The target is a Fur family transcriptional regulator from Aerococcus.

Target sequence: MGTDQFQELKASVQASGFKLTPQRQSTLQVLIEQSDQLLSAEQIYMYTREKNESIGLATVYRTLEILTSIQVVSKVMGSEGLAYYSLINRQSQHAPHHLVCIHCGRIIEINEDLLDAVEKEVEKNFHFKVTNHHLVIHGLCQDCQEGDLPYDE

Starting binder: MSLAEFTRLIMQEGTPQEVRDFFRMAREPEMILRRSGRFSPREIMQEMRQFAREFLEDVRDGARHRARNQ

A model of the two together, with the target as the first chain:
Amino acid sequence: MGTDQFQELKASVQASGFKLTPQRQSTLQVLIEQSDQLLSAEQIYMYTREKNESIGLATVYRTLEILTSIQVVSKVMGSEGLAYYSLINRQSQHAPHHLVCIHCGRIIEINEDLLDAVEKEVEKNFHFKVTNHHLVIHGLCQDCQEGDLPYDE
Amino acid sequence: MSLAEFTRLIMQEGTPQEVRDFFRMAREPEMILRRSGRFSPREIMQEMRQFAREFLEDVRDGARHRARNQ
């Protein structure tokens, strides 16, 4: 199941018109191996360097932007403007949903499809075939709601 | 080729969206490299030059792909 995924995603990248260089392949492979984690670009870079010591961070970042643009990975913006990435589930038609605490930066992954009813309404009322969606909700986690900490210090 | 020359070519050859994407995307890797404390200013410049070079190559490949078949 997991290893067949590399060949399928590789074909998808190539079909989109982007070259899949050895460095880009190494980065994709890291995402597959760490598929259950939400990783920063720096973490992906460090893992990718273990496979290819010549890899640069900028090259990893470019790869992540390509993979995001073709919906192979999901990108979640953290509270400080740093992006986090995870592989979109190969059996799902949507990326996991995320809650981002704007005070402490906690990211909570929600595996339920919270937009099912919205998807059905879009298809019914706008005659639009939904193939994927991304949901990120910004707010305050329970701990930050209960504390006396100012929202924006 | 310098970062400035790569940037100029991206601005000339890229679609408006590609140009916007380049400037948006360039900020994050530069910030991350600087925050890590592991890179000198020269090494950061080298990484940003490499980023711009790869971006330009993708701009050119995309233009050729669109012209040929999509």
């Amino acid at each position: 199941m997991g290893t067949d995924q590399f060949q399928e995603l590789k074909a998808s990248v190539q079909a989109s018109g982007f070259k899949l260089t050895p460095q880009r392949q190494s980065t994709l492979q890291v995402l597959i191996e760490q598929s259950d984690q939400l990783l920063s670009a720096e973490q992906i870079y460090m893992y990718t360097r273990e496979k290819n010591e010549s890899i640069g961070l900028a090259t990893v970042y470019r790869t992540l932007e390509i993979l995001t643009s073709i919906q192979v990975v999901s990108k979640v913006m953290g509270s400080e403007g740093l992006a986090y990435y995870s592989l979109i589930n190969r059996q799902s038609q949507h990326a996991p949903h995320h809650l981002v605490c704007i005070h402490c930066g906690r990211i909570i992954e929600i595996n339920e499809d919270l937009l099912d009813a919205v998807e059905k309404e879009v298809e019914k009322n706008f005659h639009f075939k939904v193939t994927n969606h991304h949901l990120v909700i910004h707010g305050l986690c329970q701990d930050c709601q209960e504390g006396d900490l100012p929202y924006d210090e | 080729m310098s970062l400035a020359e790569f940037t100029r070519l991206i601005m000339q050859e890229g679609t408006p969206q590609e140009v916007r994407d380049f400037f948006r995307m360039a900020r994050e890797p530069e910030m991350i490299l600087r925050r890590s404390g592991r890179f000198s200013p020269r090494e950061i410049m080298q990484e940003m030059r490499q980023f711009a070079r790869e971006f330009l190559e993708d701009v050119r490949d995309g233009a050729r792909h669109r012209a040929r078949n999509q």

Nothing here was measured: every structure and every effect on binding is a computed prediction.

Q: If Pro29Asn/Glu54Phe were the only difference from the parent (the best design so far, initially the starting binder), would binding stay the same?

A: No, it is predicted to decrease. In the parent, Pro29 rests against target Tyr61, and Glu54 hydrogen-bonds to target Thr59. Asparagine is more polar than proline and phenylalanine cannot make that bond, but the variant has no reliable placement to show which change matters.

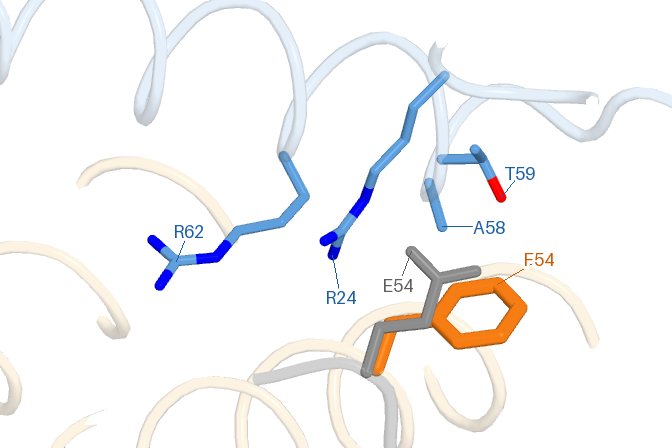
Glu54Phe near target Arg24, Thr59 and Arg62, with the old side chain gray, the new one orange and target residues blue. The close-ups each come from a single predicted structure, whose polar contacts are dashed; the text counts only contacts that most of the models share.

Q: Is Glu54Leu/Ala67Glu worth synthesizing for tighter binding?

A: No, it is predicted to bind worse. Leucine cannot hydrogen-bond to target Thr59, while Glu67 adds charge where alanine had no stable contact. The binding pose becomes uncertain, and the loss cannot be pinned on either mutation.

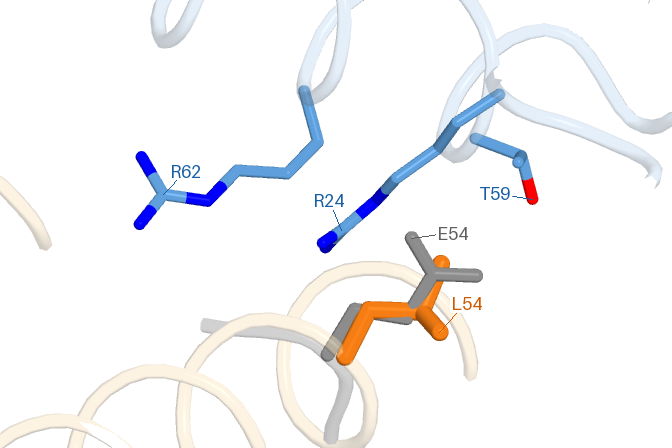
Glu54Leu near target Arg24, Thr59 and Arg62.

Q: With Glu28Gln/Glu54Arg, would the binder hold the target more firmly?

A: No, far less firmly in the prediction, with no dependable pose. Binder Glu28 hydrogen-bonds to target Tyr61 and forms a salt bridge with target Lys75. Glutamine removes that charge, while Arg54 puts a positive one near the target's arginines. Either could plausibly hurt.

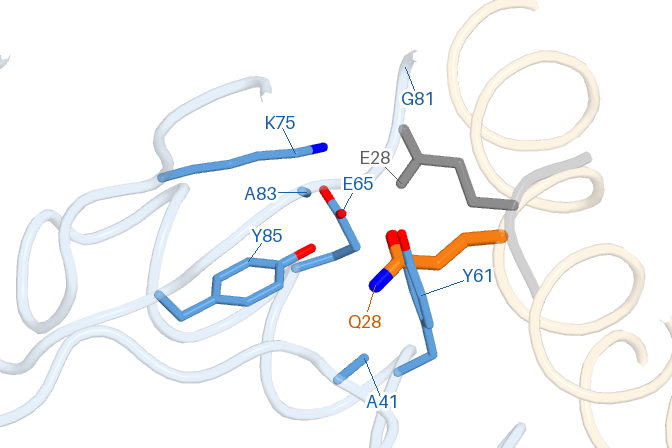
Glu28Gln, laid onto the parent's pose, near target Tyr61, Glu65 and Lys75.

Q: Would binding stay the same with Leu33Asp/Phe39Trp?

A: Yes, it is predicted to be about the same. Asp33 gives up leucine's contact with target Leu57, but the larger Trp39 in the binder's loop covers target Leu57 and Tyr45, which phenylalanine only grazed. The gain may offset the loss. The parent stays.

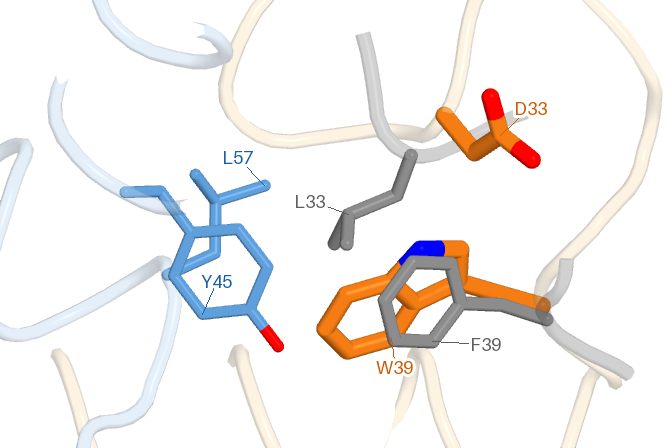
Phe39Trp and Leu33Asp beside target Tyr45 and Leu57.

Q: Is Arg24Ala/Phe51Leu worth making?

A: Probably not; predicted binding looks unchanged. Alanine removes the binder's positive charge near target Lys75, with no evident benefit. Leu51 lies against target Ala58 and Arg62 as phenylalanine did, suggesting that a ring is optional there.

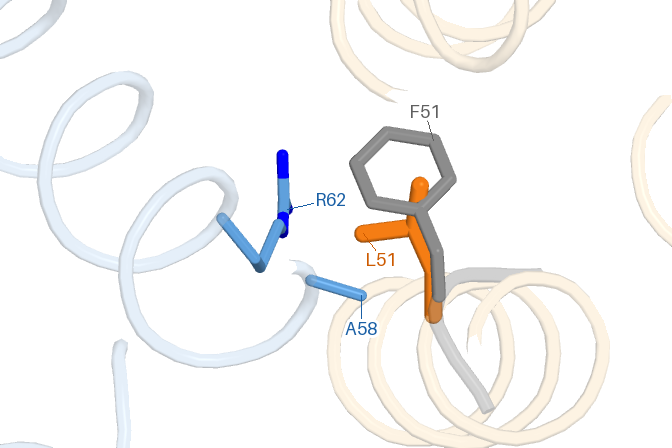
Phe51Leu beside target Ala58 and Arg62.

Q: Would Glu28Val/Asp58Gln give a firmer hold?

A: No, the modelled hold is far weaker and the pose uncertain. Binder Asp58 forms salt bridges with target Arg24 and Arg62, and Glu28 pairs with target Lys75. Neutral replacements can do neither job, which probably explains the drop, though their shares are unknown.

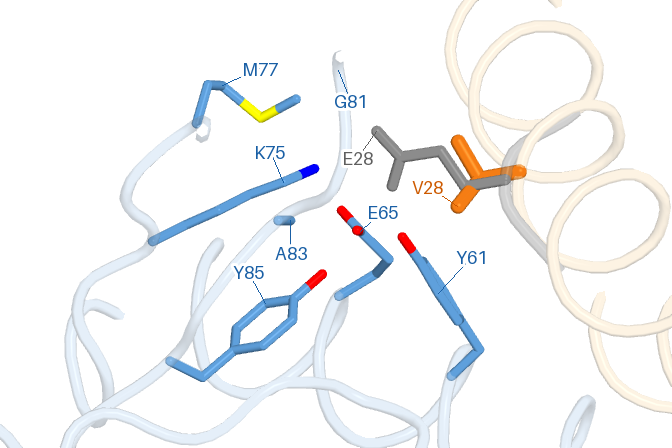
Glu28Val, laid onto the parent's pose, near target Tyr61, Glu65 and Lys75.

Q: If Gly62Leu/His65Leu were the only difference, would binding stay the same?

A: No, it is predicted to increase. Binder Gly62 had no side chain to offer, whereas Leu62 settles against Gly17 and Phe18 in a target loop. Leu65 makes less contact with target Gly17 than histidine did, so the new packing at position 62 is the likelier cause, though it is not tested alone. This variant becomes the parent.

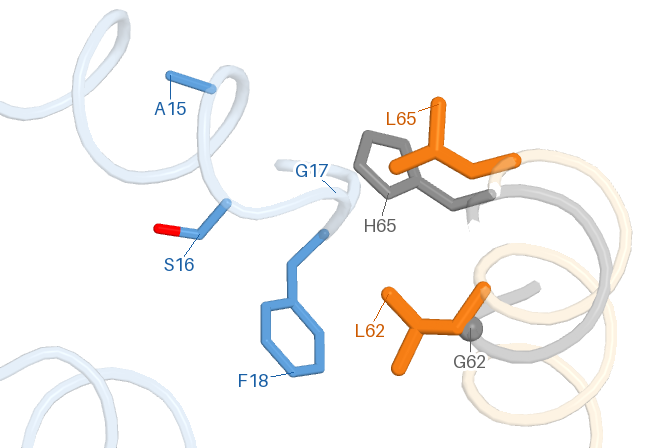
Gly62Leu and His65Leu beside target Ser16, Gly17 and Phe18.

Q: Is Met31Asn/Asp58Tyr worth synthesizing?

A: No, it is predicted to bind far worse, and it cannot be placed with confidence. Binder Met31 only brushed target Gly81, so suspicion falls on Tyr58, which puts a bulky neutral ring where aspartate paired with target Arg24 and Arg62.

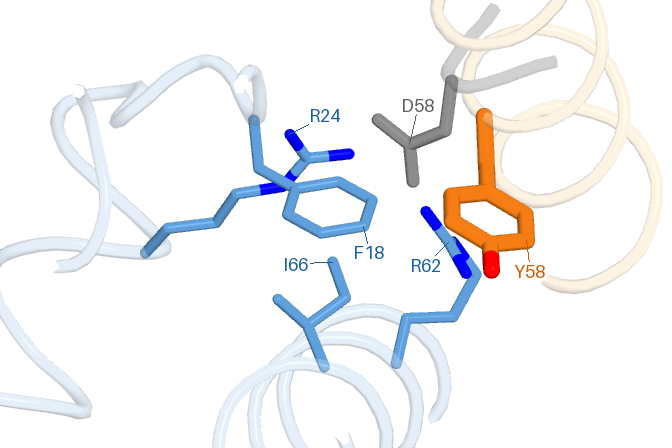
Asp58Tyr among target Phe18, Arg24, Arg62 and Ile66.

Q: With Gln17Arg/Met25Gln, would the binder hold on more firmly?

A: Yes, more firmly in the prediction. Gln25, in the binder's second helix, keeps methionine's contact with target Glu65, and its amide adds a hydrogen bond to target Arg62. That may suit this charged patch, although binder Glu28 loses its bond to target Tyr61. Binder position 17 makes no lasting contact either way. Both mutations carry forward.

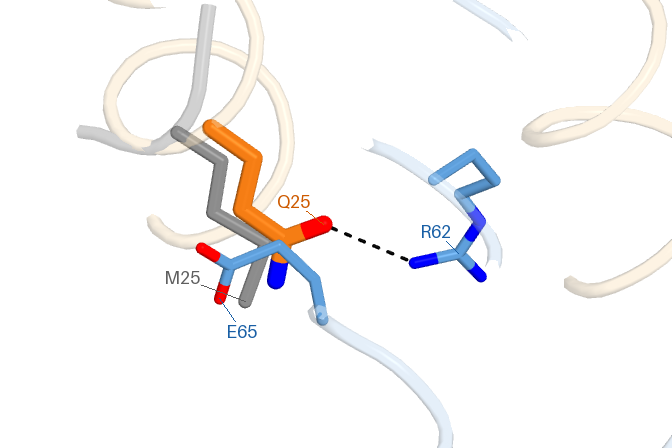
Met25Gln beside target Arg62 and Glu65.

Q: Would binding stay the same with Phe51Trp/Leu62Arg?

A: Yes, roughly, according to the prediction. Trp51 keeps the old packing and adds a hydrogen bond to target Glu65. Binder Arg62 still covers target Gly17 and Phe18 and bonds to the backbone of target Ser16. Binder Glu47, however, loses its contacts with target Gly56 and Leu57, perhaps cancelling the gains. The parent stays.

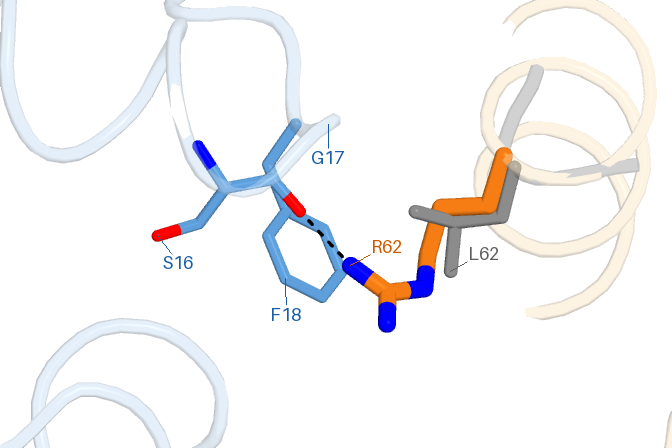
Leu62Arg beside target Ser16, Gly17 and Phe18.

Q: Is Pro29Leu/Met31Arg worth making?

A: Yes, it is predicted to bind far better. Leu29 lies against target Ala58 and Tyr61, as proline did, and Arg31 merely skims target Gly81. Around them, binder Gln25 and Ile32 gain packing against target Tyr61, and Glu28 recovers its hydrogen bond to it. Replacing proline may let the helix seat better, but neither mutation is isolated. This is the new parent.

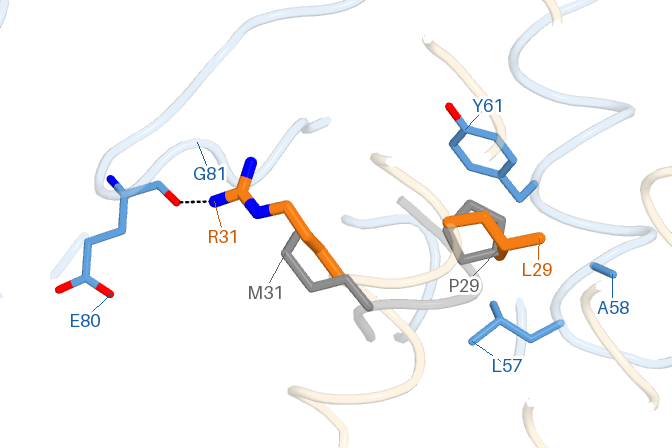
Pro29Leu and Met31Arg near target Ala58, Tyr61 and Gly81.

Q: Would Glu30Tyr/Leu65Phe give a firmer hold?

A: No, the expected hold is about as firm as before. Binder position 30 stays out of steady contact. Phe65 spreads over target Ala15, Ser16 and Gly17, more than leucine reached, but extra contact at this edge seems to add little.

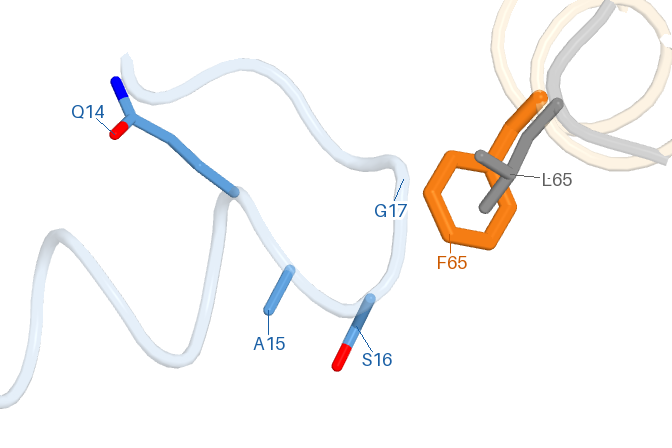
Leu65Phe beside target Ala15, Ser16 and Gly17.

Q: If Leu62Arg/Leu65Met were the only difference, would binding stay the same?

A: Yes, it is predicted to stay about level. Binder Arg62 again bonds to the backbone of target Ser16, and Met65 sits closer against target Ser16 and Gly17. Arginine's long stem appears to stand in for leucine over target Phe18.

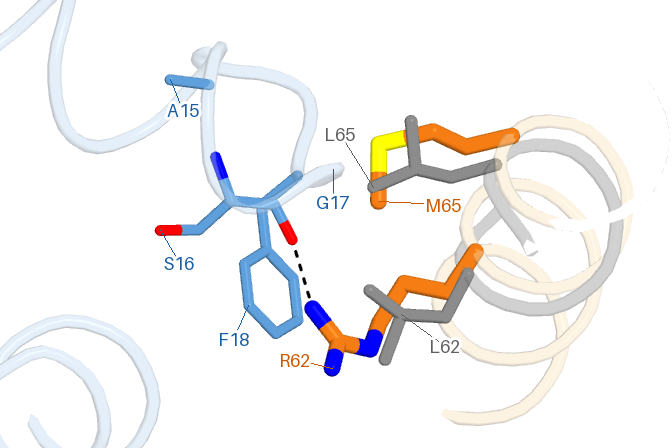
Leu62Arg and Leu65Met beside target Ser16, Gly17 and Phe18.

Q: Is Arg24Leu/Phe55Tyr worth synthesizing?

A: Probably not; computed binding hardly moves. Leu24 gives up the salt bridge that binder Arg24 now makes with target Glu65, but also removes a like charge near target Lys75, so the effects may balance. Tyr55 leans on target Arg62 just as phenylalanine did.

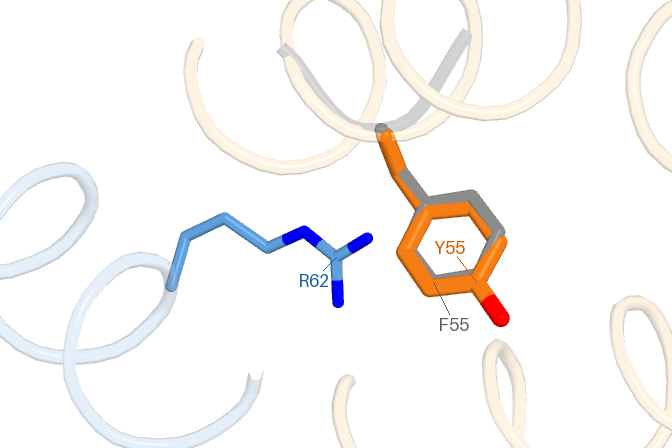
Phe55Tyr beside target Arg62.

Q: With Arg35Ile/Glu47Gln, would the binder hold on more firmly?

A: No, about as firmly in the prediction. Ile35 trades arginine's hydrogen bond to the backbone of target Glu80 for packing against target Leu82. Gln47 keeps glutamate's bonds to the backbone of target Leu57 and Ala58, which apparently need no charge.

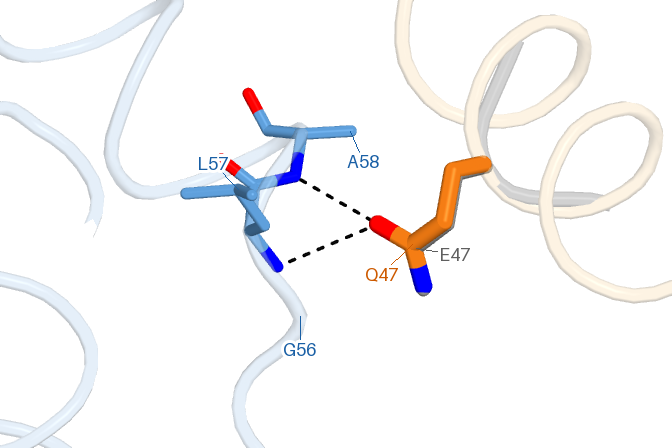
Glu47Gln beside target Gly56, Leu57 and Ala58.

Q: Would binding stay the same with Leu29Phe/Arg31Trp?

A: Yes, little change is predicted. Phe29 extends to target Leu57, and Trp31 covers target Gly81 and Leu82. Meanwhile binder Leu33, Arg38 and Phe39 lose contact with target Leu57, Met46 and Tyr45 respectively, so the larger rings may simply shift the packing.

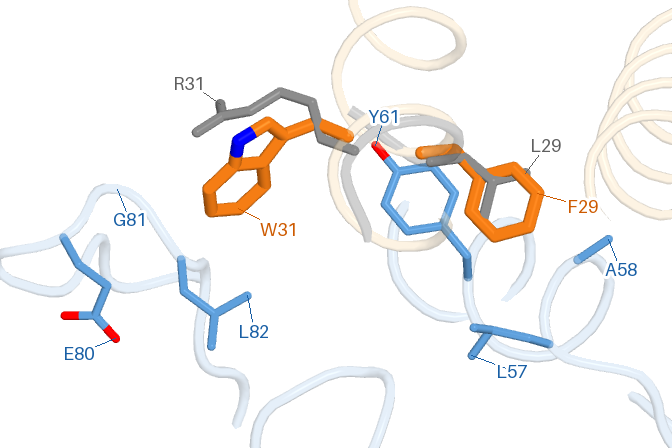
Leu29Phe and Arg31Trp near target Leu57, Tyr61, Gly81 and Leu82.

Q: Is Glu54Leu/Asp61Gln worth making?

A: Probably not; predicted binding is essentially unchanged. Leu54 still touches target Thr59 but loses the hydrogen bond to it and a salt bridge to target Arg24. Gln61 stays against target Lys19 without the charge pairing. Glu54Leu was part of a weaker variant in round 2, so either its partner mutation mattered there or this parent is more forgiving.

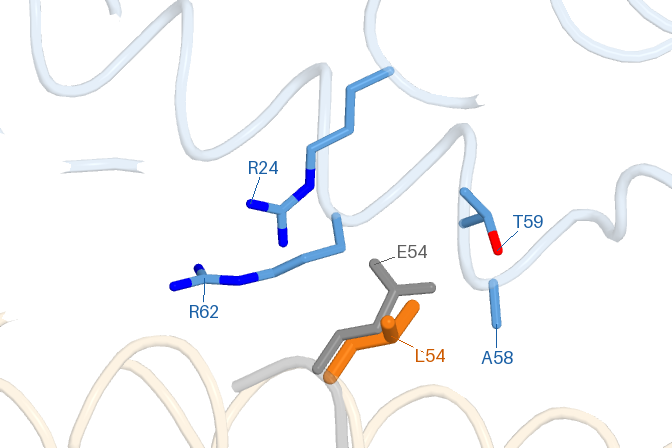
Glu54Leu near target Arg24, Thr59 and Arg62.

Q: Would Arg35Trp/Glu47Asn give a firmer hold?

A: No, the modelled hold is much as before. Trp35 loses arginine's hydrogen bond and hardly reaches target Glu80. The shorter Asn47 leaves target Gly56 but keeps the backbone bonds to target Leu57 and Ala58, which may be what counts.

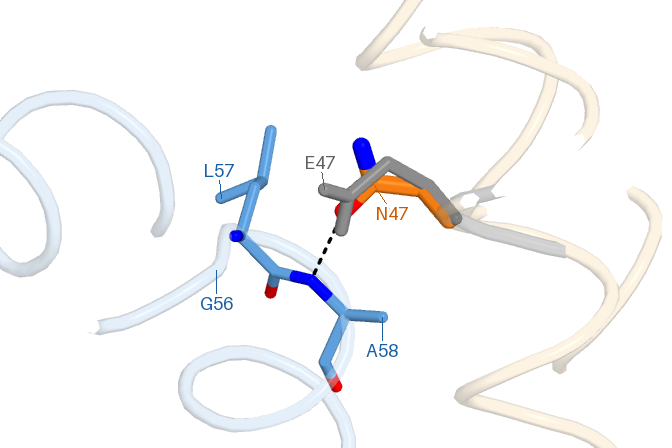
Glu47Asn beside target Gly56, Leu57 and Ala58.

Q: If Glu47Gln/Phe55Leu were the only difference, would binding stay the same?

A: Yes, about the same by prediction. Gln47 again preserves the backbone bonds, and Leu55 takes over the ring's contact with target Arg62, suggesting that a medium-sized nonpolar side chain suffices. The parent stays.

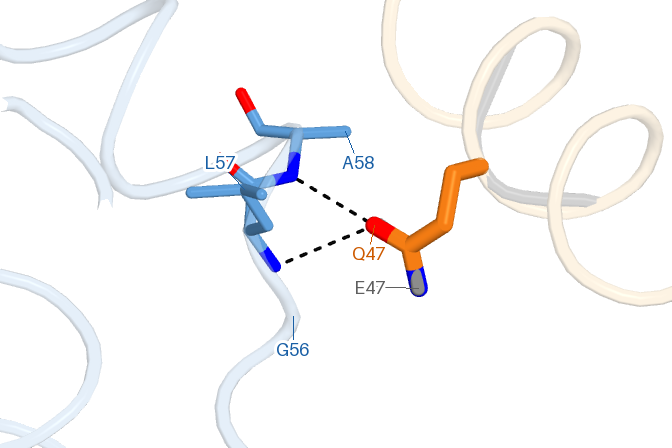
Glu47Gln beside target Gly56, Leu57 and Ala58.

Q: Which design is best overall?

A: The round 11 design, carrying Gln17Arg/Met25Gln/Pro29Leu/Met31Arg/Gly62Leu/His65Leu. It is predicted to bind far better than the start, with a confidently modelled interface.

Final binder: MSLAEFTRLIMQEGTPREVRDFFRQARELERILRRSGRFSPREIMQEMRQFAREFLEDVRDLARLRARNQ

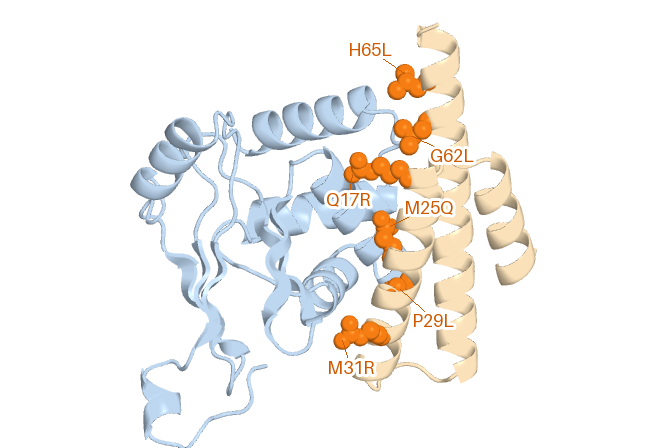
The final complex, with the target pale blue, the binder pale orange and side chains that differ from the start as orange spheres.

Q: What does this target want from a binder?

A: The predictions favor acidic side chains at binder positions 28 and 58, facing target Lys75 and target Arg24 and Arg62 respectively. Every variant that replaced either fared far worse, though always alongside another mutation, so neutral or bulky substitutes are best avoided.

They also favor nonpolar packing around target Tyr61, Ala58 and Leu57, with leucine or phenylalanine rather than proline at binder position 29, supported by Ile32. Glutamine suits position 25, and a substantial side chain, leucine or arginine, suits position 62 over target Gly17 and Phe18. Position 47 takes an acid or amide that can bond to the target backbone, while positions 51 and 55 accept leucine or an aromatic ring against target Arg62.

Glutamate is the cautious choice at binder position 54: leucine is tolerated in the improved binder, but phenylalanine and arginine appear only in weaker variants. Further bulk at binder positions 31 and 65, or a ring at 35, brings no predicted gain.